The target was a bacterial ACT domain-containing protein. Its site comprised a loop, the helix following it and an exposed strand edge, and the starting design was a 94-residue minibinder. All structures and binding effects described here came from computational prediction, not laboratory measurement.

Target sequence: MKSISIISDDRPGVIAEICELLAAKNVNIETIDAETHQNHGIIILTVDKYDEALNALRNSSFQAVSEDVILIRLEDRPGALAQIAKRFKDADINLKSLRIMKRDGSNSIVALSPDKLGKALELVHDIQIK

Starting binder sequence: SLSAEDKELALNPDGRMELIRRFVERSDTVEDMIYYWERMLHFLGDPDAELEFFQNNNGSNVYIFVVKGQKFIIVDSGVEVVIYHDGEYIRVPR

Here is the predicted structure of the unmutated complex.
Amino acid sequence: MKSISIISDDRPGVIAEICELLAAKNVNIETIDAETHQNHGIIILTVDKYDEALNALRNSSFQAVSEDVILIRLEDRPGALAQIAKRFKDADINLKSLRIMKRDGSNSIVALSPDKLGKALELVHDIQIK
Amino acid sequence: SLSAEDKELALNPDGRMELIRRFVERSDTVEDMIYYWERMLHFLGDPDAELEFFQNNNGSNVYIFVVKGQKFIIVDSGVEVVIYHDGEYIRVPR
Repeated sequence: MKSISIISDDRPGVIAEICELLAAKNVNIETIDAETHQNHGIIILTVDKYDEALNALRNSSFQAVSEDVILIRLEDRPGALAQIAKRFKDADINLKSLRIMKRDGSNSIVALSPDKLGKALELVHDIQIK
Repeated sequence: SLSAEDKELALNPDGRMELIRRFVERSDTVEDMIYYWERMLHFLGDPDAELEFFQNNNGSNVYIFVVKGQKFIIVDSGVEVVIYHDGEYIRVPR
């Protein structure tokens, strides 16, 4: 069962908005878990129709990432991002994409797409957003 | 860290294209490009700076940098790098 991760503002009604958006596409939410970090929330959900849900969320204002994308939290400081990129290179993991999803002045949330997901998850286990 | 000359170029909006060209010349890897951009964005203190990297299907590396409202697109094909900004471009041979 694949999960979808959603990065959102920490505001009232976000979960209801997601539920309404997915219901409009006839997608049932099977599980939903939410975690709040300072200025933003991470919502992890599973659905009965993964591809339809992911497409619907990506066509909205929500920042949704698939299960094969790793979300990490870094200090927002010089060298933090480059050190992660170098860590992957040194482990012979090709980084297909890297994107800064959000910065709040203290931390950044970064999305990574590696070619070796299992090895990459082990490599960044300590900073992964679960 | 950025050199004093790099910092002078970074502070001048008109100097940022030249600075990115120099980053390209100094960079052998994706990690090098990310290193220089990360240094630049923190030096400028831009909370709205954006960075995206991805590989095209043809094997080119694409970087999208936004800093201080300026957008730069860098396409590295392995034989040359093209840097786009504001409808203009420069080519850096590999």

The binder's third helix lay along the target's loop (D76 to G79) and helix (A80 to K89), while its first strand paired with target residues K96 to I100. Each mutant was compared with the working design, the best variant up to that point.

## E38I

Binder E38, in the third helix, touched target P78, G79 and L81 and hydrogen-bonded to the backbone from G79 to A82. The E38I mutant was predicted to be a far worse binder than the starting design. It could not be placed reliably, probably because isoleucine cannot replace a carboxylate that caps the exposed amides at the start of a helix.

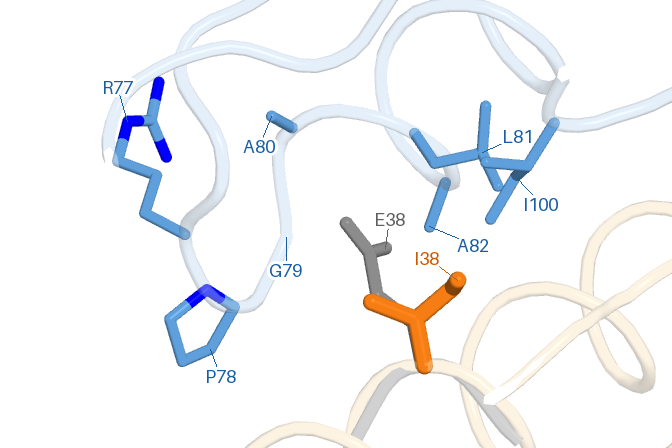
E38I overlaid on the earlier design's pose, with the old side chain gray, the new one orange, and target R77 to A82 and I100 blue. Dashes in these pictures mark polar contacts in a single prediction; the text counts only contacts that most of the models share.

## E38V

Valine next replaced the same backbone-bonded glutamate. Against the target, the E38V form performed far worse in prediction than the working design. No dependable binding mode emerged, consistent with valine also lacking hydrogen-bond acceptors in its side chain.

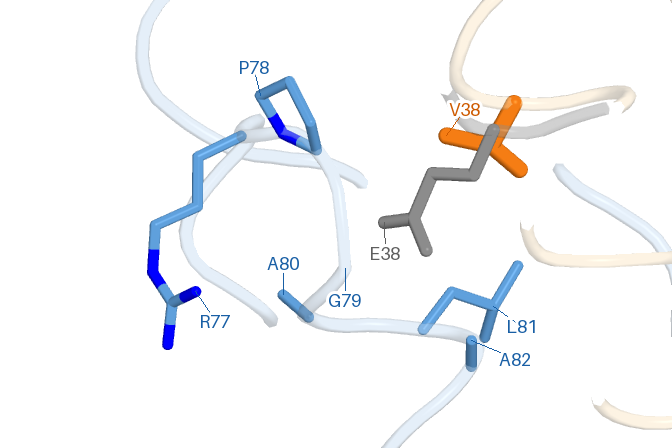
E38V beside target residues R77 to A82.

## I34W

Binder I34, a helical turn earlier, rested against target L81. Its swap to tryptophan was likely a large setback. The complex was left uncertain, although the bulky indole may have been difficult to fit between the helices.

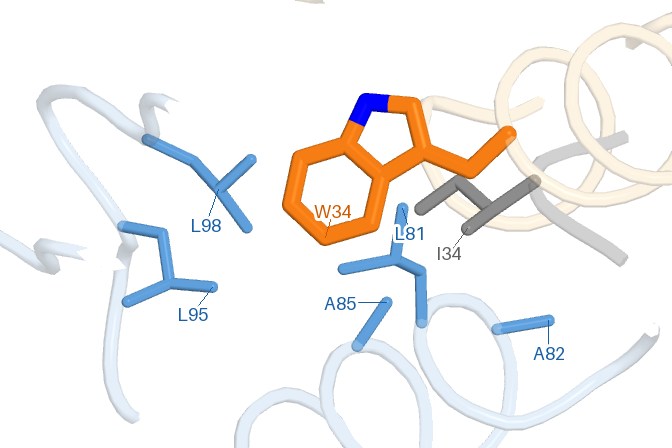
I34W with target L81, A82, A85, L95 and L98.

## E31A

Alanine replaced binder E31, a third-helix residue touching target A85 and K89. Relative to the working design, E31A gave a better predicted binder, and it was carried forward.

A31 met target A85 and K86, while binder T29 reached K89 and binder I34 gained A82 and L98. Binder Y35 and E38 lost contact with A82 and P78, respectively. A small, helix-favoring side chain plausibly let the helices settle closer together.

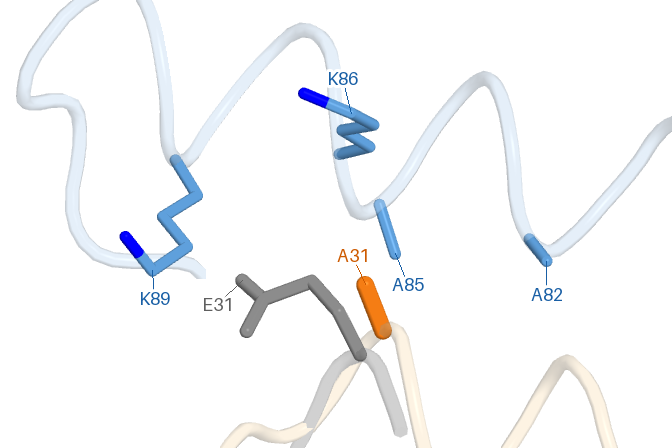
E31A facing target A82, A85, K86 and K89.

## R39Y

Binder R39, also in the third helix, lay against target P78 and was swapped for tyrosine. For this mutant, the interface was predicted to bind better, and R39Y joined the working design.

Y39 still touched P78. The binder's Y35 and E38 recovered their lost contacts, and its H42 gained a hydrogen bond to the backbone of target D76. Aromatic rings stack well on proline, which may account for the benefit.

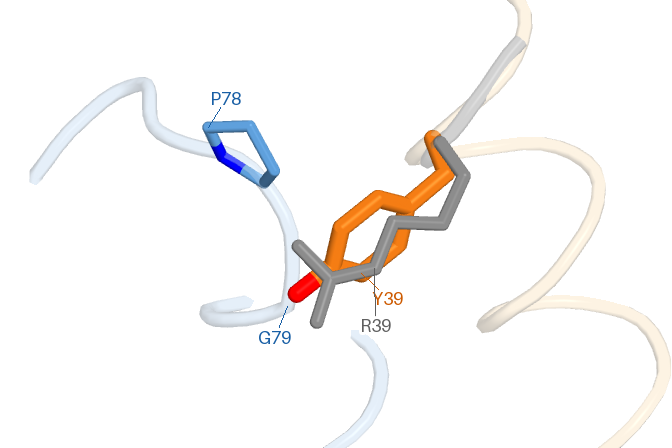
R39Y next to target P78 and G79.

## E38W

Tryptophan was tried in place of binder E38, which still bonded to target G79 through A82. Per the model, E38W probably impaired recognition severely.

W38 touched target L74, P78, L81, I100 and V110 and hydrogen-bonded to the R77 backbone. These interactions apparently could not compensate for the missing helix cap, and binder T29 and A31 also lost their target contacts.

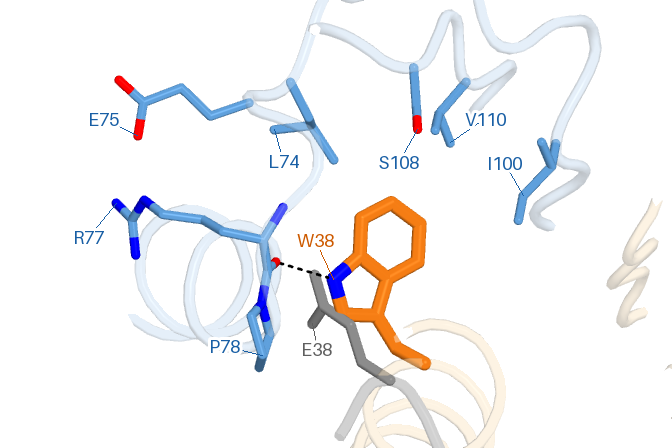
E38W among target L74, R77, P78, I100 and V110.

## D48N

Binder D48, a loop residue that only grazed target R103, became asparagine. D48N was predicted to be about as good a binder as the working design and was not kept. N48 remained equally peripheral, suggesting that the charge here mattered little.

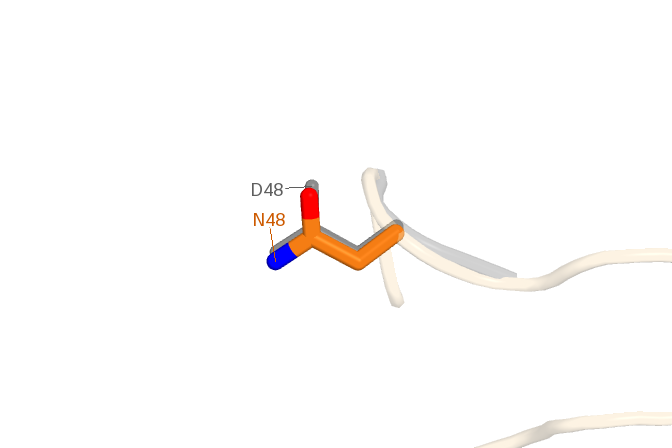
D48N, with no target residue near enough to be drawn.

## Q55T

Threonine replaced binder Q55, a first-strand residue that hydrogen-bonded to target N94 and paired its backbone with K96. Against the target, the Q55T form was computed to perform worse than the working design.

The backbone pairing survived but the N94 bond did not, presumably because threonine was too short. Elsewhere, binder Y39 gained target G79, while binder I34 lost L98 and binder H42 lost its bond to the D76 backbone.

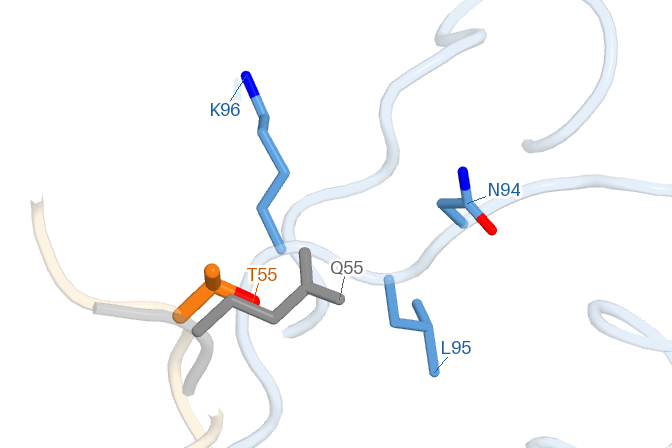
Q55T alongside target N94, L95 and K96.

## E38M

Binder E38, capping the target helix, was swapped for methionine. E38M was likely a setback for binding.

M38 touched target P78, L81 and I100 but made no hydrogen bonds, and binder L51 lost L81. Methionine's flexible, unbranched chain may have fitted more easily than the earlier replacements, limiting the penalty without restoring the cap.

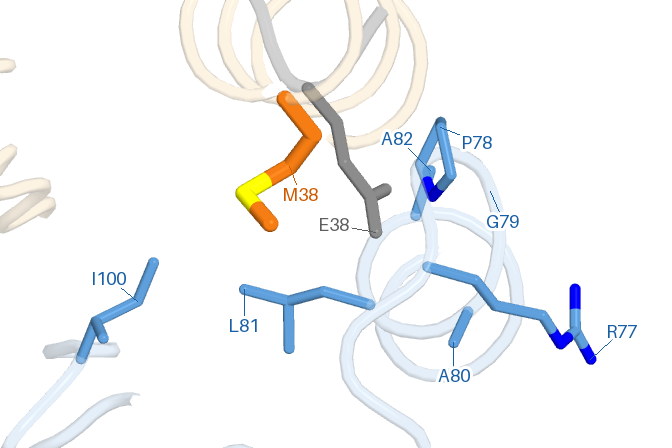
E38M with target R77 to A82 and I100.

## T29Y

Binder T29, in a loop adjoining target K89, became tyrosine. Relative to the working design, T29Y made a roughly equivalent predicted binder and was not retained.

Y29 kept the K89 contact, so the larger ring seemed to add little. Binder H42 lost its bond to the target D76 backbone, and binder L51 lost L81, without evident net cost.

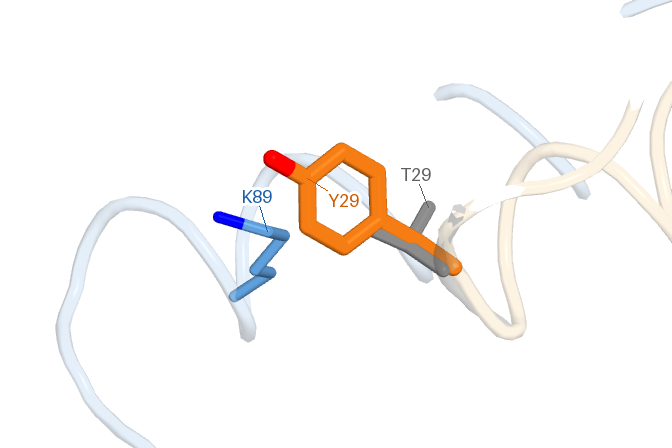
T29Y beside target K89.

## E38Y

Tyrosine replaced binder E38 opposite the backbone of target G79 to A82. For this mutant, the interface was predicted to bind far worse. Its placement was unresolved, and a bulky, neutral phenol was probably a poor substitute for the carboxylate.

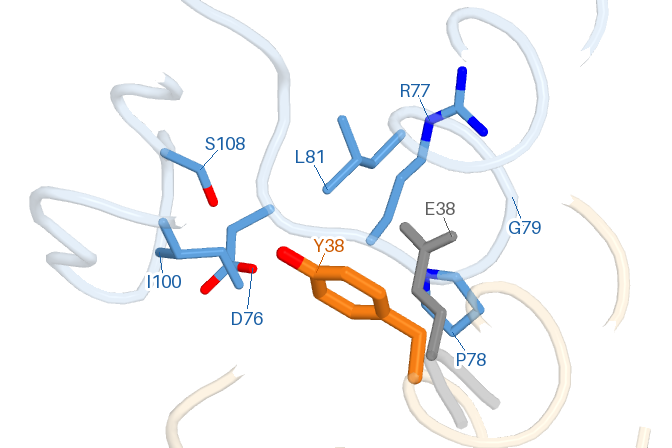
E38Y near target D76 to G79, L81 and I100.

## L41M

Binder L41, in the third helix, scarcely reached target R103 and was swapped for methionine. Per the model, L41M probably enhanced recognition, and it entered the working design.

M41 lay against both I100 and R103 of the target strand. Its longer, flexible side chain apparently spanned a gap that leucine had left open.

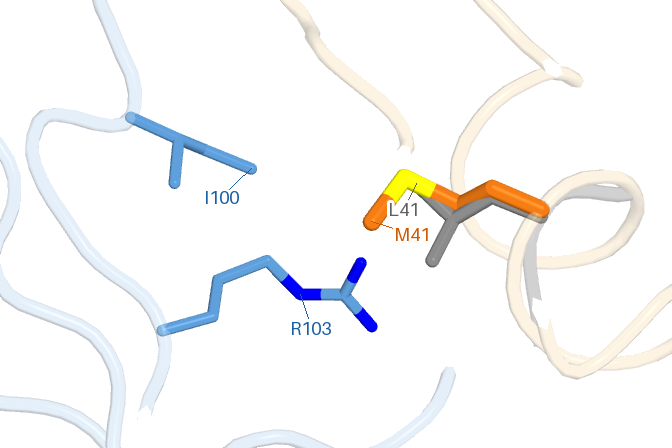
L41M with target I100 and R103.

## I34W with M41

I34W was revisited in the updated working design, where binder I34 touched target L81, A82 and L98. The mutant was predicted to be a far worse binder.

W34 retained those neighbors and added A85 and L95, but binder T29 and A31 lost contact with the target helix. This suggested that the indole wedged that end of the interface open.

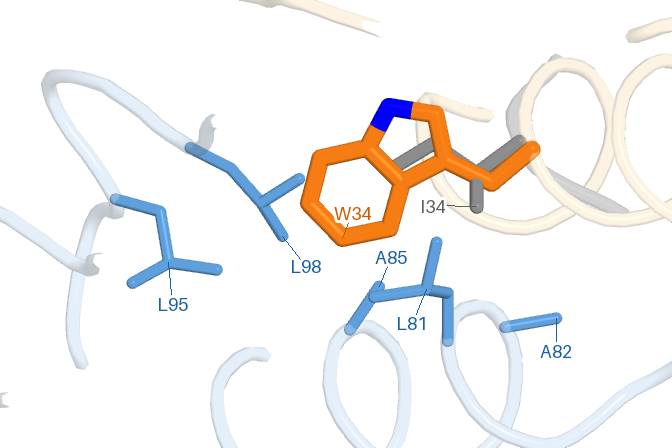
I34W amid target L81, A82, A85, L95 and L98.

## I34E

Glutamate was then substituted for binder I34 at the same nonpolar patch. Against the target, the I34E form was modelled as performing far worse than the working design.

E34 kept L81 and A82 but lost L98, which binder F53 now touched, and binder Y35 lost A82. Burying a charge without a partner was the likely cost.

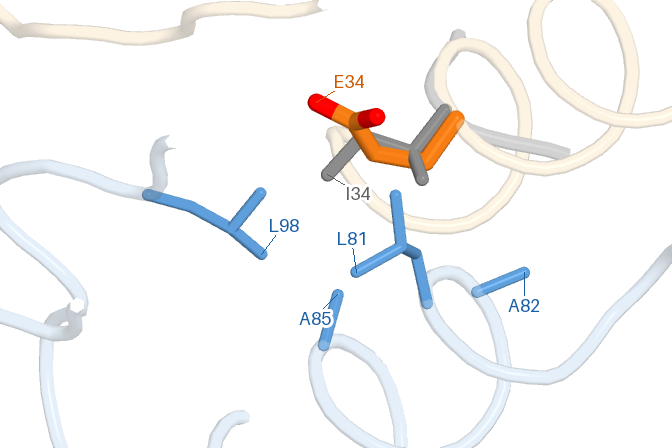
I34E facing target L81, A82, A85 and L98.

## E38V with M41

Valine again replaced the helix-capping binder E38. In this background, E38V was likely a major setback.

V38 touched only target P78. Binder M41 lost I100 and R103, and binder L51 lost L81, although binder F53 gained L98. Removing the cap thus appeared to disturb the surrounding packing as well.

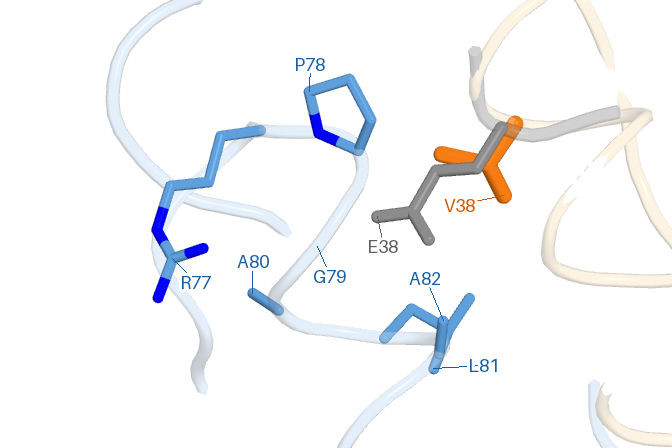
E38V opposite target R77 to A82.

## E38I with M41

Isoleucine was also retried where binder E38 bonded to the target backbone. Relative to the working design, E38I made a far poorer predicted binder. No trustworthy complex was obtained, suggesting that the retained swaps could not offset the missing carboxylate.

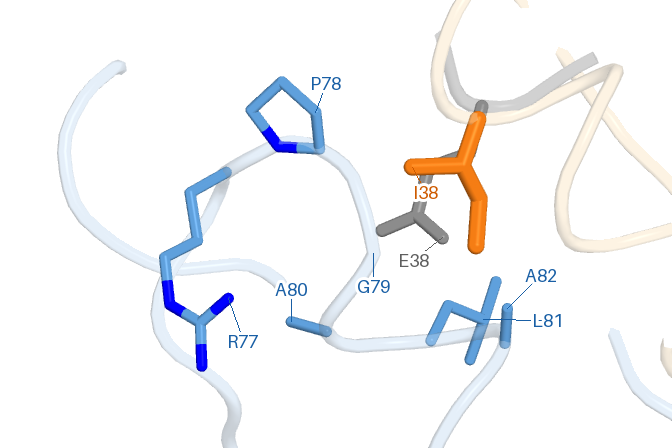
E38I superimposed on the earlier design's pose, with target R77 to A82.

## F53Q

Glutamine replaced binder F53, a first-strand residue that rested on target S97 and paired its backbone with L98. For the F53Q mutant, the interface was expected to bind worse.

Q53 kept the pairing and added hydrogen bonds to the L95 and L98 backbone, while binder Q55 gained packing against K96. The S97 contact disappeared, and the new polar bonds, which compete with water, may have been worth less than the aromatic surface.

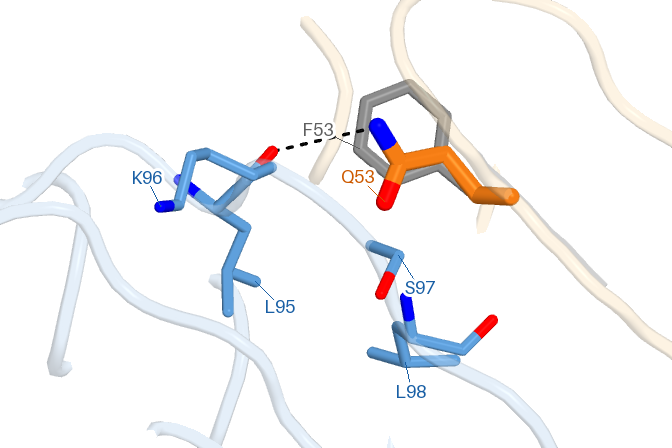
F53Q along target L95 to L98.

## The resulting design

The best design combined E31A, R39Y and L41M and was predicted to bind far better than the start, with a confidently modelled interface.

Final binder sequence: SLSAEDKELALNPDGRMELIRRFVERSDTVADMIYYWEYMMHFLGDPDAELEFFQNNNGSNVYIFVVKGQKFIIVDSGVEVVIYHDGEYIRVPR

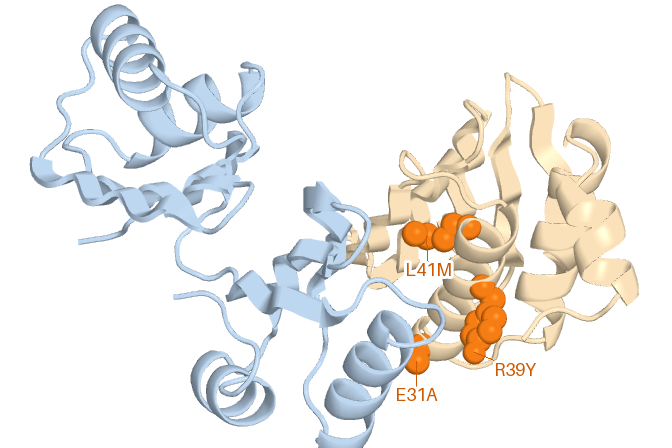
The final complex, with the target pale blue, the binder pale orange and side chains differing from the start as orange spheres.

Above all, the predictions favored glutamate at binder position 38, capping the target helix, and isoleucine at 34, against target L81, A82 and L98. Around these anchors, they preferred a small residue at 31, an aromatic ring at 39 beside target P78, and methionine at 41 reaching target I100 and R103. Binder H42 also engaged the target loop but was never varied.

Along the paired binder strand, phenylalanine at 53 and glutamine at 55 were preferred, while loop positions 29 and 48 tolerated the swaps tried. The predictions disfavored aliphatic or aromatic replacements at 38, great bulk or negative charge at 34, a polar substitute for the ring at 53, and a side chain at 55 too short to reach target N94.